Q: The target is a bacterial RbsD/FucU transport family protein.

Target sequence: MLKGIPSILSPELLKVLMEMGHGDEIVLGDGNFPAASHAKRLVRCDGHGVPELLEAVLALFPLDTYGDQPVSLMAVVPGDPVQPVIWETYGELIGRHLPRAPMGQLERFAFYARAKEAYAIVATSESALYANIILRKGVVT

Starting antibody Fv, numbered sequentially along each chain: VH: QVQLVQSGSEVKKPGASVTVSCKASGYNFTRFSIHWVRQAPGQGLEWIGWINTYKGETNYGQKFEDRVSMTRETSISTAYMELRSLRSDDTAVYYCLTVMNYVLGFLEYWGQGTLVTVSS VL: DIQMTQSPSTLSASVGDRVTITCRASQTINKYLAWYQQKPGKAPNILIYKASELENGVPARFSGGGSGTEFTLTISGLQPDDFATYYCQQYKNTKDTFGQGTKVEIK

Backbone model:
């Protein structure tokens, strides 16, 4: 462990976060997300939910403000009545760093396609449905 | 219902300090930021800064960095803005507001404003 | 800090007119721009966010446009309730700045 670094962040995840450049993307996948089959680089964070990992990542990871969409969620499939309460938690955590940042949505297969192009995918044990989130790295200023 | 209630008007002399309070109700205070904006009589809106109510981290406008301090007391859901070394051109209505992030956008809730008058 | 410049400072118009207010940023803010309406003695109300998205409950006669450094607010068919002062605000980063305002007055 290091001073100033959230203890939930493994050496492997820290290495990935450090190596990412401006505009690179990272996916935090829920427990049902096909992380292993879609990842260019897979980081396993089994036993952890997305909210606690997201909070720890955002302590170090600058969100992009040069593009239009620093944060993307996977849209609920048409006809599915699920209302993802976890998105309120994401808005809260994102807003602590970028108070007016919107969270965009991608249709499921567009989300999968975007995830395949991401620098890394983090596999988690998040049990909430539609809990996948894509973050685009900005610049440290 | 979300409500921000600010402290009453103040009259100060040049060189003094003022603290304006902003008490929040109707939501979990530590979940969303508090921002401060002022408006001099007959003038436009001027952003002062914001505070992360969860950890108390602040971001100030460049004009105010040397004279402003923003704090909060989470146990009473109250934010504070102190402006030091007052001058006559600091005479303004001071607003607090909260910004709540949602999918696709955000909502804002504004306090009623606090008049601070600086005169010799 | 990113500087926001509005024009005109004051605009005289009649009910039914189309009015356009412009806002320029000192550097690109992409679409991270909001428009506010303020009436005397009241706190401002947000009208538009993300340069062109109407806030819930805002009449369709209001529209926003632009990106990068140049932005517009247009009111089509000015109503008596629209005589107010209008502000643009950038929110690209953790610091928010306002334009100096445009007062829309009855001719």
């Amino acid at each position: 462990m290091l001073k100033g670094i959230p203890s939930i962040l493994s050496p492997e995840l820290l290495k990935v976060l450090m190596e990412m450049g401006h505009g690179d993307e990272i996916v935090l996948g829920d427990g049902n997300f096909p992380a292993a089959s879609h990842a260019k680089r897979l980081v396993r964070c089994d036993g952890h939910g997305v909210p606690e990992l997201l909070e720890a990542v955002l302590a170090l990871f600058p969100l992009d403000t040069y593009g239009d969409q620093p944060v993307s969620l996977m849209a609920v499939v048409p006809g599915d009545p699920v209302q993802p309460v976890i998105w309120e938690t994401y808005g809260e955590l994102i807003g602590r760093h970028l108070p007016r940042a919107p969270m965009g949505q991608l249709e499921r297969f567009a989300f999968y396609a975007r995830a395949k192009e991401a620098y890394a995918i983090v596999a988690t044990s998040e049990s909430a449905l539609y809990a996948n989130i894509i973050l685009r790295k900005g610049v440290v200023t | 219902q979300v409500q921000l209630v600010q402290s009453g008007s103040e009259v100060k002399k040049p060189g003094a300090s003022v603290t304006v309070s902003c008490k929040a109700s109707g939501y979990n205070f530590t979940r969303f930021s508090i921002h401060w904006v002022r408006q001099a009589p007959g003038q436009g809106l001027e952003w002062i800064g914001w505070i992360n109510t969860y950890k108390g981290e602040t971001n100030y406008g460049q004009k105010f960095e040397d004279r402003v301090s923003m704090t909060r007391e989470t146990s009473i859901s109250t934010a504070y803005m102190e402006l030091r070394s007052l001058r006559s051109d600091d005479t303004a209505v001071y607003y607090c507001l909260t910004v709540m992030n949602y999918v696709l956008g955000f909502l804002e809730y504004w306090g009623q404003g606090t008049l601070v008058t600086v005169s010799s | 800090d990113i500087q926001m410049t509005q024009s005109p400072s004051t605009l005289s118009a009649s009910v039914g007119d189309r009015v356009t207010i412009t806002c320029r940023a000192s550097q690109t803010i992409n679409k991270y721009l909001a428009w506010y309406q303020q009436k005397p003695g009241k706190a401002p109300n947000i009208l538009i966010y993300k340069a062109s998205e109407l806030e819930n409950g805002v009449p369709a006669r209001f529209s926003g446009g632009g990106s990068g450094t140049e932005f517009t607010l247009t009111i089509s068919g000015l109503q008596p309730d629209d005589f107010a002062t209008y502000y643009c605000q950038q929110y690209k980063n953790t610091k928010d700045t306002f334009g100096q305002g445009t007062k829309v007055e009855i001719k």

A: All structures and binding outcomes here are computed predictions, with no assay behind them.

Q: VH Val99 in CDR-H3 rests against the target's Pro99 and Arg100. Does swapping Val99 to Asp undermine what the starting design does well?

A: Yes, badly, by prediction. No reliable pose emerges. This spot probably needs nonpolar contact, and burying a charge could cost more than the nearby arginine repays.

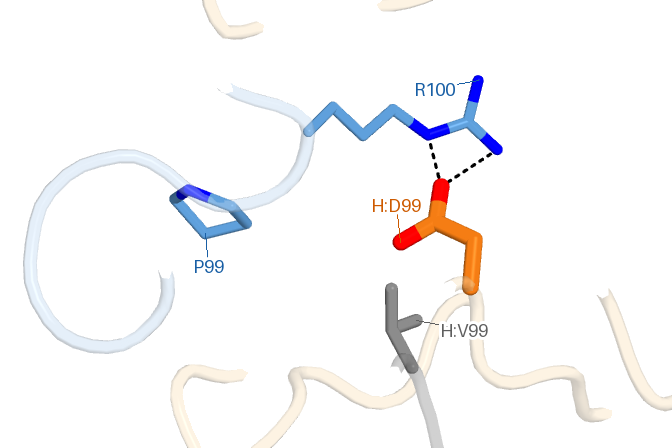
VH Val99 to Asp beside target Pro99 and Arg100, with the old side chain gray, the new orange and target residues blue. In every panel, a dashed line is a polar contact in that particular model; the text counts only contacts that most of the models share.

Q: VL Tyr91 in CDR-L3 lies against target Arg100. Is the antibody a worse binder after Tyr91 to Thr?

A: Yes, it is predicted to bind far worse, and its placement becomes uncertain. Threonine likely cannot replace the broad ring supporting the arginine.

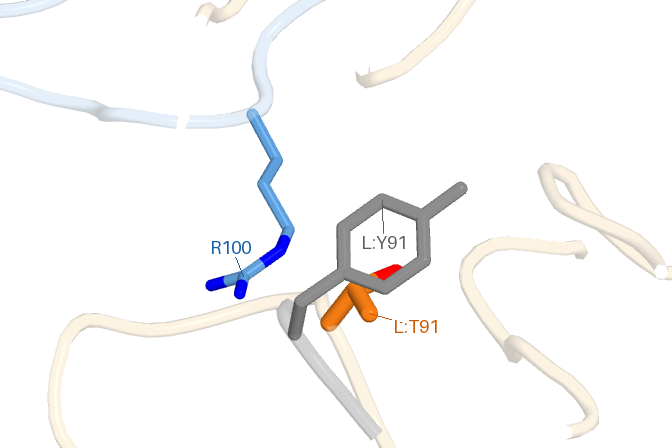
VL Tyr91 to Thr near target Arg100, overlaid on the earlier pose.

Q: VH His35 touches target Pro99. Could His35 to Pro weaken the interaction?

A: Yes, it likely does. Proline makes no lasting contact, and VH Asn101 loses its hydrogen bond to the backbone of target Ala101. VL Tyr36 and Gln89 gain bonds to target Arg100, and VH Val103 reaches target Met103, but these fall short. Proline may distort the strand beneath the binding loops.

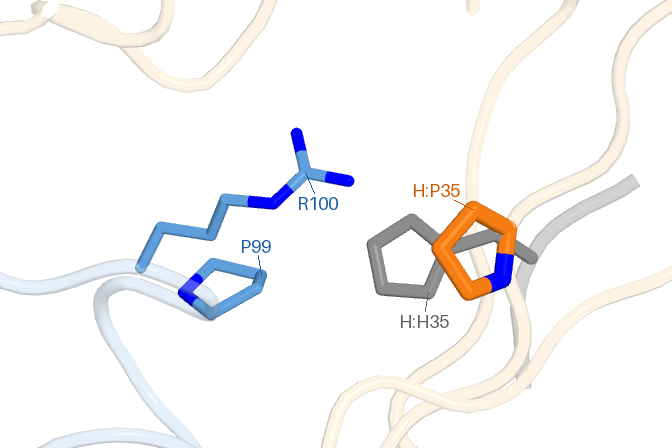
VH His35 to Pro near target Pro99 and Arg100.

Q: VH Phe106 presses on target Arg100, and VH Glu108 forms a salt bridge with it. If I introduce Phe106 to Ile and Glu108 to Asp, does binding go down?

A: Yes, predicted binding drops sharply, leaving no trustworthy pose. Losing the ring or shortening the acid could each unsettle the arginine, so neither swap can be singled out.

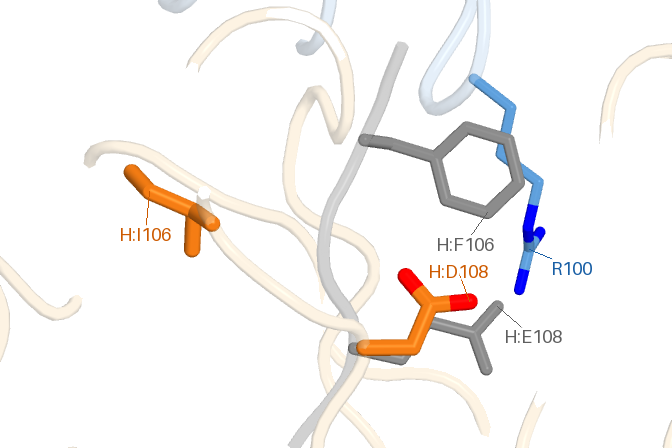
VH Phe106 to Ile and Glu108 to Asp around target Arg100, overlaid on the earlier pose.

Q: VH Leu104 grazes target Met103, and VL Thr94 brushes target His97 and Leu98. Are VH Leu104 to Tyr and VL Thr94 to Gln neutral together?

A: No, they are predicted to be detrimental. The glutamine settles against target Leu98, while the tyrosine only skims target Trp87 and Gln105. VH Asn101 gains contact with target Gly95, but VH Arg31 comes close to target Arg96, and repulsion between those positive charges may contribute.

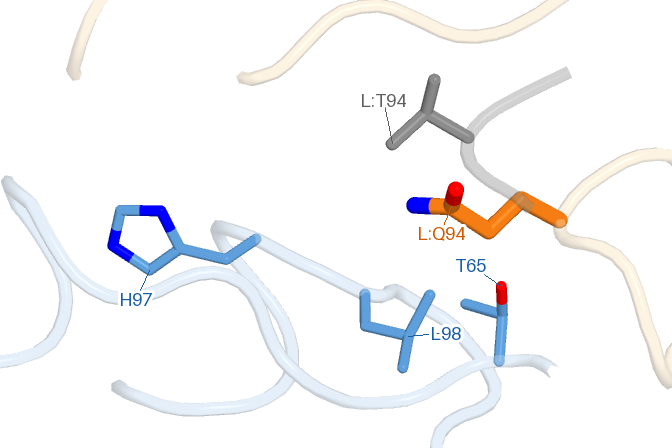
VL Thr94 to Gln near target Thr65, His97 and Leu98.

Q: VH Arg31 touches and salt-bridges target Glu92, while VL Asp96 salt-bridges target Arg100. What is your best estimate for VH Arg31 to Lys with VL Asp96 to Glu?

A: They strengthen binding, by this estimate, and this candidate becomes the working design. Both bridges survive, the longer glutamate also leans on target Arg100, and VH Asn52 gains contact with target Arg96. A closer fit with unchanged charges may explain the pair's gain.

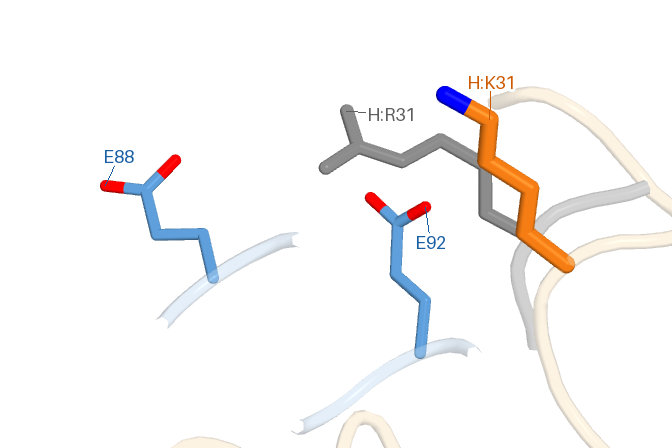
VH Arg31 to Lys near target Glu88 and Glu92.

Q: VH Thr30 has no consistent target contact, and VL Glu96 holds target Arg100. Does VH Thr30 to Ile with VL Glu96 to Asp undermine the working design?

A: No, it keeps pace in the predictions, and the working design stands. Isoleucine makes no stable contact either. Aspartate gives up the extra packing but keeps the bridge, suggesting that charge matters more than length here.

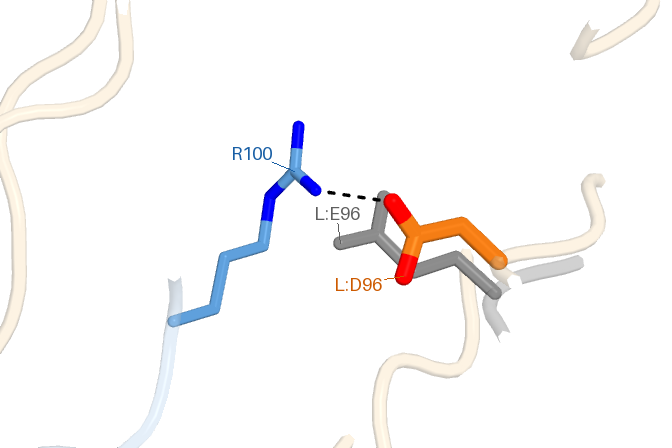
VL Glu96 to Asp beside target Arg100.

Q: VH Phe32 has no settled contact, while VL Lys92 rests on target Thr65. Is the antibody a worse binder after VH Phe32 to His and VL Lys92 to Arg?

A: No, it is expected to bind better, and both swaps join the working design. Histidine just reaches target Glu92. Arginine keeps the contact with target Thr65 and adds a hydrogen bond, a plausible benefit, though the swaps' shares cannot be separated.

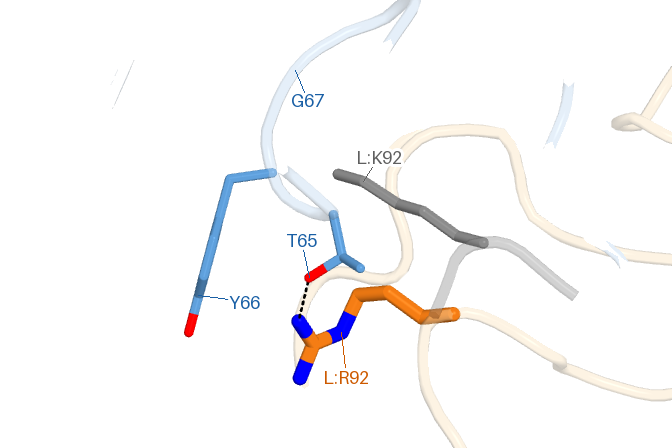
VL Lys92 to Arg near target Thr65, Tyr66 and Gly67.

Q: VH Asn101 touches target Pro99 and hydrogen-bonds to the backbone of target Ala101, while VL Glu96 bridges to target Arg100. Could VH Asn101 to Leu with VL Glu96 to Gln weaken the interaction?

A: Unlikely; it should stay similar, so neither is carried forward. Leucine trades the hydrogen bond for packing against target Gly91, Ile94, Gly95, Arg100, Ala101 and Met103, and VL Arg92 reaches target Tyr66. Uncharged glutamine loses the salt bridge. A gain and a loss may be cancelling.

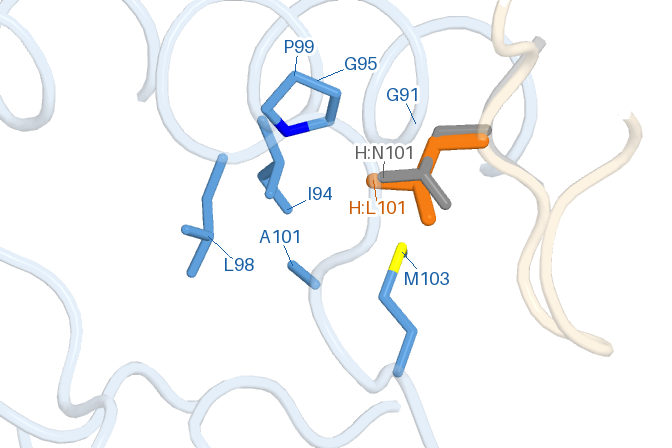
VH Asn101 to Leu among target Gly91, Ile94, Gly95, Leu98, Pro99, Ala101 and Met103.

Q: VH Asn52 in CDR-H2 touches target Arg96 and hydrogen-bonds to its backbone. If I introduce Asn52 to Trp, does binding go down?

A: Yes, it drops steeply in the prediction. Tryptophan still touches that arginine but loses the bond, and VL Tyr32 slips off target Pro102. The bulky ring may shift the whole antibody.

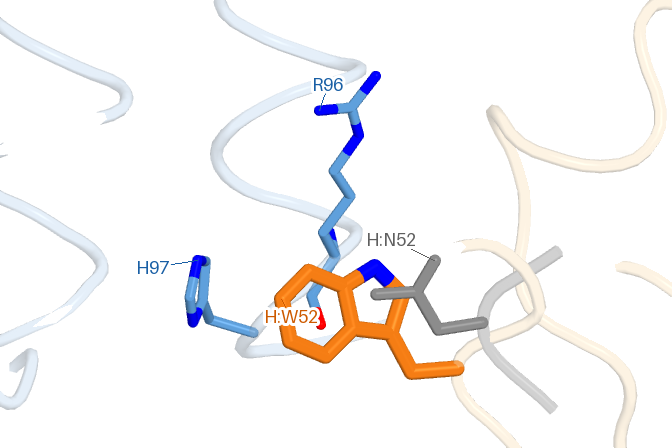
VH Asn52 to Trp beside target Arg96 and His97.

Q: VH Leu97 lightly touches target Arg100, and VL Tyr91 lies against it. Are VH Leu97 to Thr and VL Tyr91 to Leu neutral together?

A: No, they are predicted to be highly detrimental, with no dependable pose. Both replacements tried at VL 91 remove the ring, which suggests it matters, although the VH swap may share the blame here.

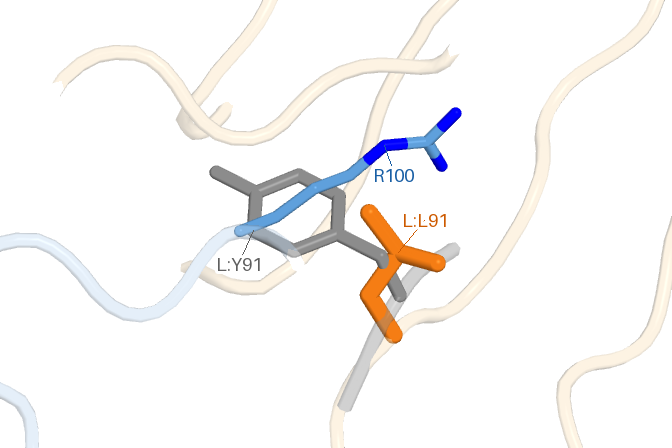
VL Tyr91 to Leu near target Arg100.

Q: VL Asn30 in CDR-L1 hydrogen-bonds to the backbone of target Tyr66 and Gly67. Would you estimate that Asn30 to His strengthens, weakens or preserves binding?

A: It preserves it, by this estimate, and the working design keeps asparagine. Histidine retains those bonds and touches target Gly67 and Asp68. VL Tyr32 leaves target Thr65 and engages Asp68, while VL Arg92 bonds to the backbone of target Thr65. The contacts seem to rearrange without net benefit.

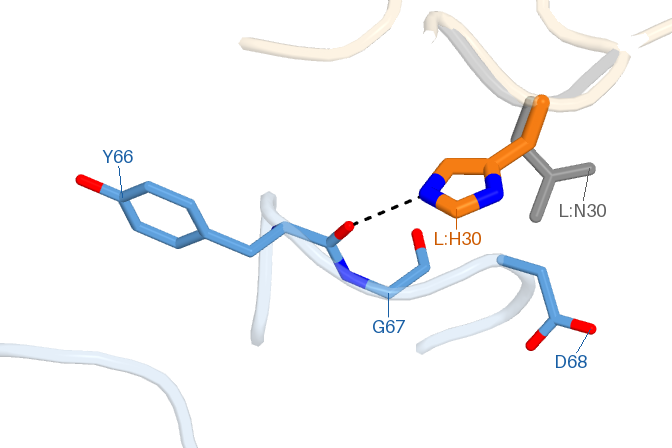
VL Asn30 to His near target Tyr66, Gly67 and Asp68, with the old binder overlaid on the new pose.

Q: VH Asn101 still touches target Pro99 and bonds to target Ala101. Does Asn101 to Leu alone undermine the working design?

A: No, it is predicted to build on it, and the swap is kept. Leucine nestles against target Gly91, Ile94, Arg100, Ala101 and Met103. Covering this largely nonpolar patch apparently outweighs the lost hydrogen bond. It also suggests that removing the charge at VL 96 masked this gain earlier.

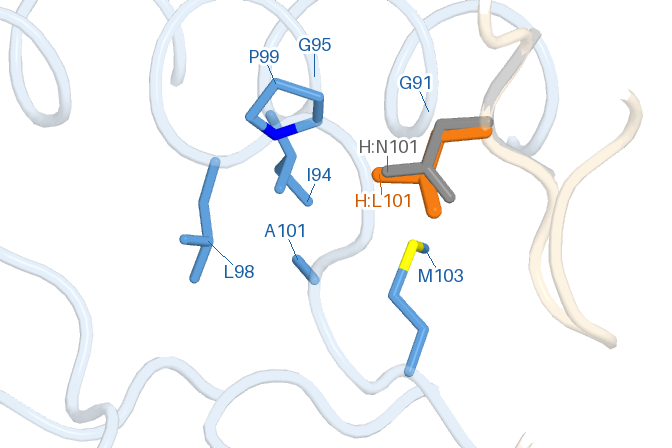
VH Asn101 to Leu, made alone, among target Gly91, Ile94, Gly95, Leu98, Pro99, Ala101 and Met103.

Q: VH Lys31 salt-bridges target Glu92, and VH Val99 touches target Arg100. Is the antibody a worse binder after Lys31 to Thr and Val99 to Gln?

A: Yes, far worse by prediction, and no convincing pose remains. Threonine cannot form the bridge, and glutamine again makes VH 99 polar. Either could be responsible.

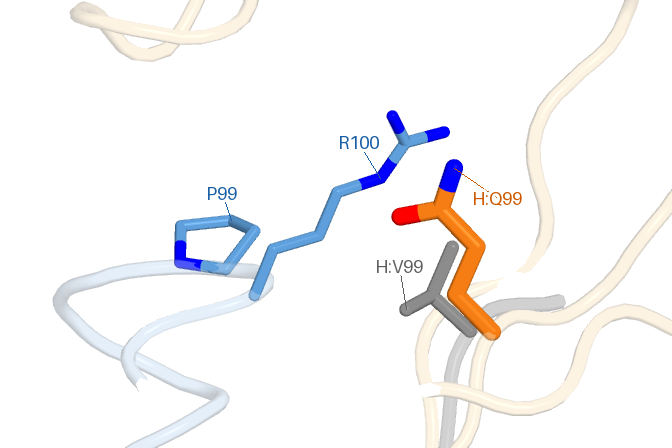
VH Val99 to Gln near target Pro99 and Arg100.

Q: Which design is best overall?

A: The one carrying VH Arg31 to Lys, Phe32 to His and Asn101 to Leu, plus VL Lys92 to Arg and Asp96 to Glu. It is predicted to bind far better than the start, with a confidently modelled interface.

Its sequence: VH: QVQLVQSGSEVKKPGASVTVSCKASGYNFTKHSIHWVRQAPGQGLEWIGWINTYKGETNYGQKFEDRVSMTRETSISTAYMELRSLRSDDTAVYYCLTVMLYVLGFLEYWGQGTLVTVSS VL: DIQMTQSPSTLSASVGDRVTITCRASQTINKYLAWYQQKPGKAPNILIYKASELENGVPARFSGGGSGTEFTLTISGLQPDDFATYYCQQYRNTKETFGQGTKVEIK

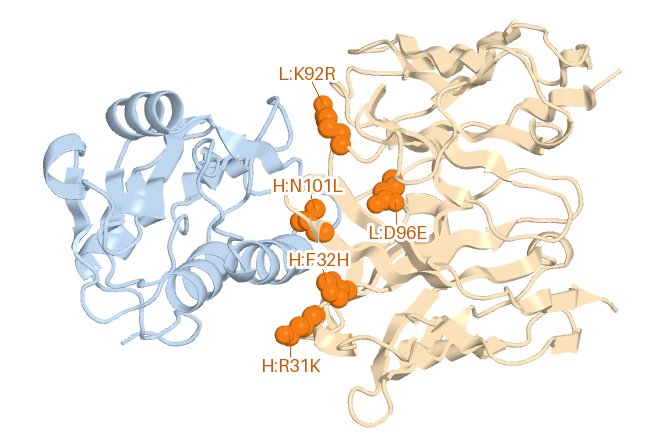
The final complex, with the target pale blue, the binder pale orange and side chains that differ from the start as orange spheres.

Q: What does this target want from a binder?

A: The predictions favor enclosing the target's loop residue Arg100 with rings at VL 91 and VH 106, acids at VH 108 and VL 96, and a compact nonpolar valine at VH 99. VH His35 and Trp50 cover the neighboring target Pro99.

Around that core, they favor leucine at VH 101 against target Ile94 and Met103, and VH Val103 against target Trp87. Polar anchors complete the interface: a positive charge at VH 31 for target Glu92, asparagine at VH 52 for the backbone of target Arg96, and VL Arg92 and Tyr32 for target Thr65 and Gly67.

They argue against polar residues at VH 99, proline at VH 35, tryptophan at VH 52, and stripping rings or charge from around target Arg100.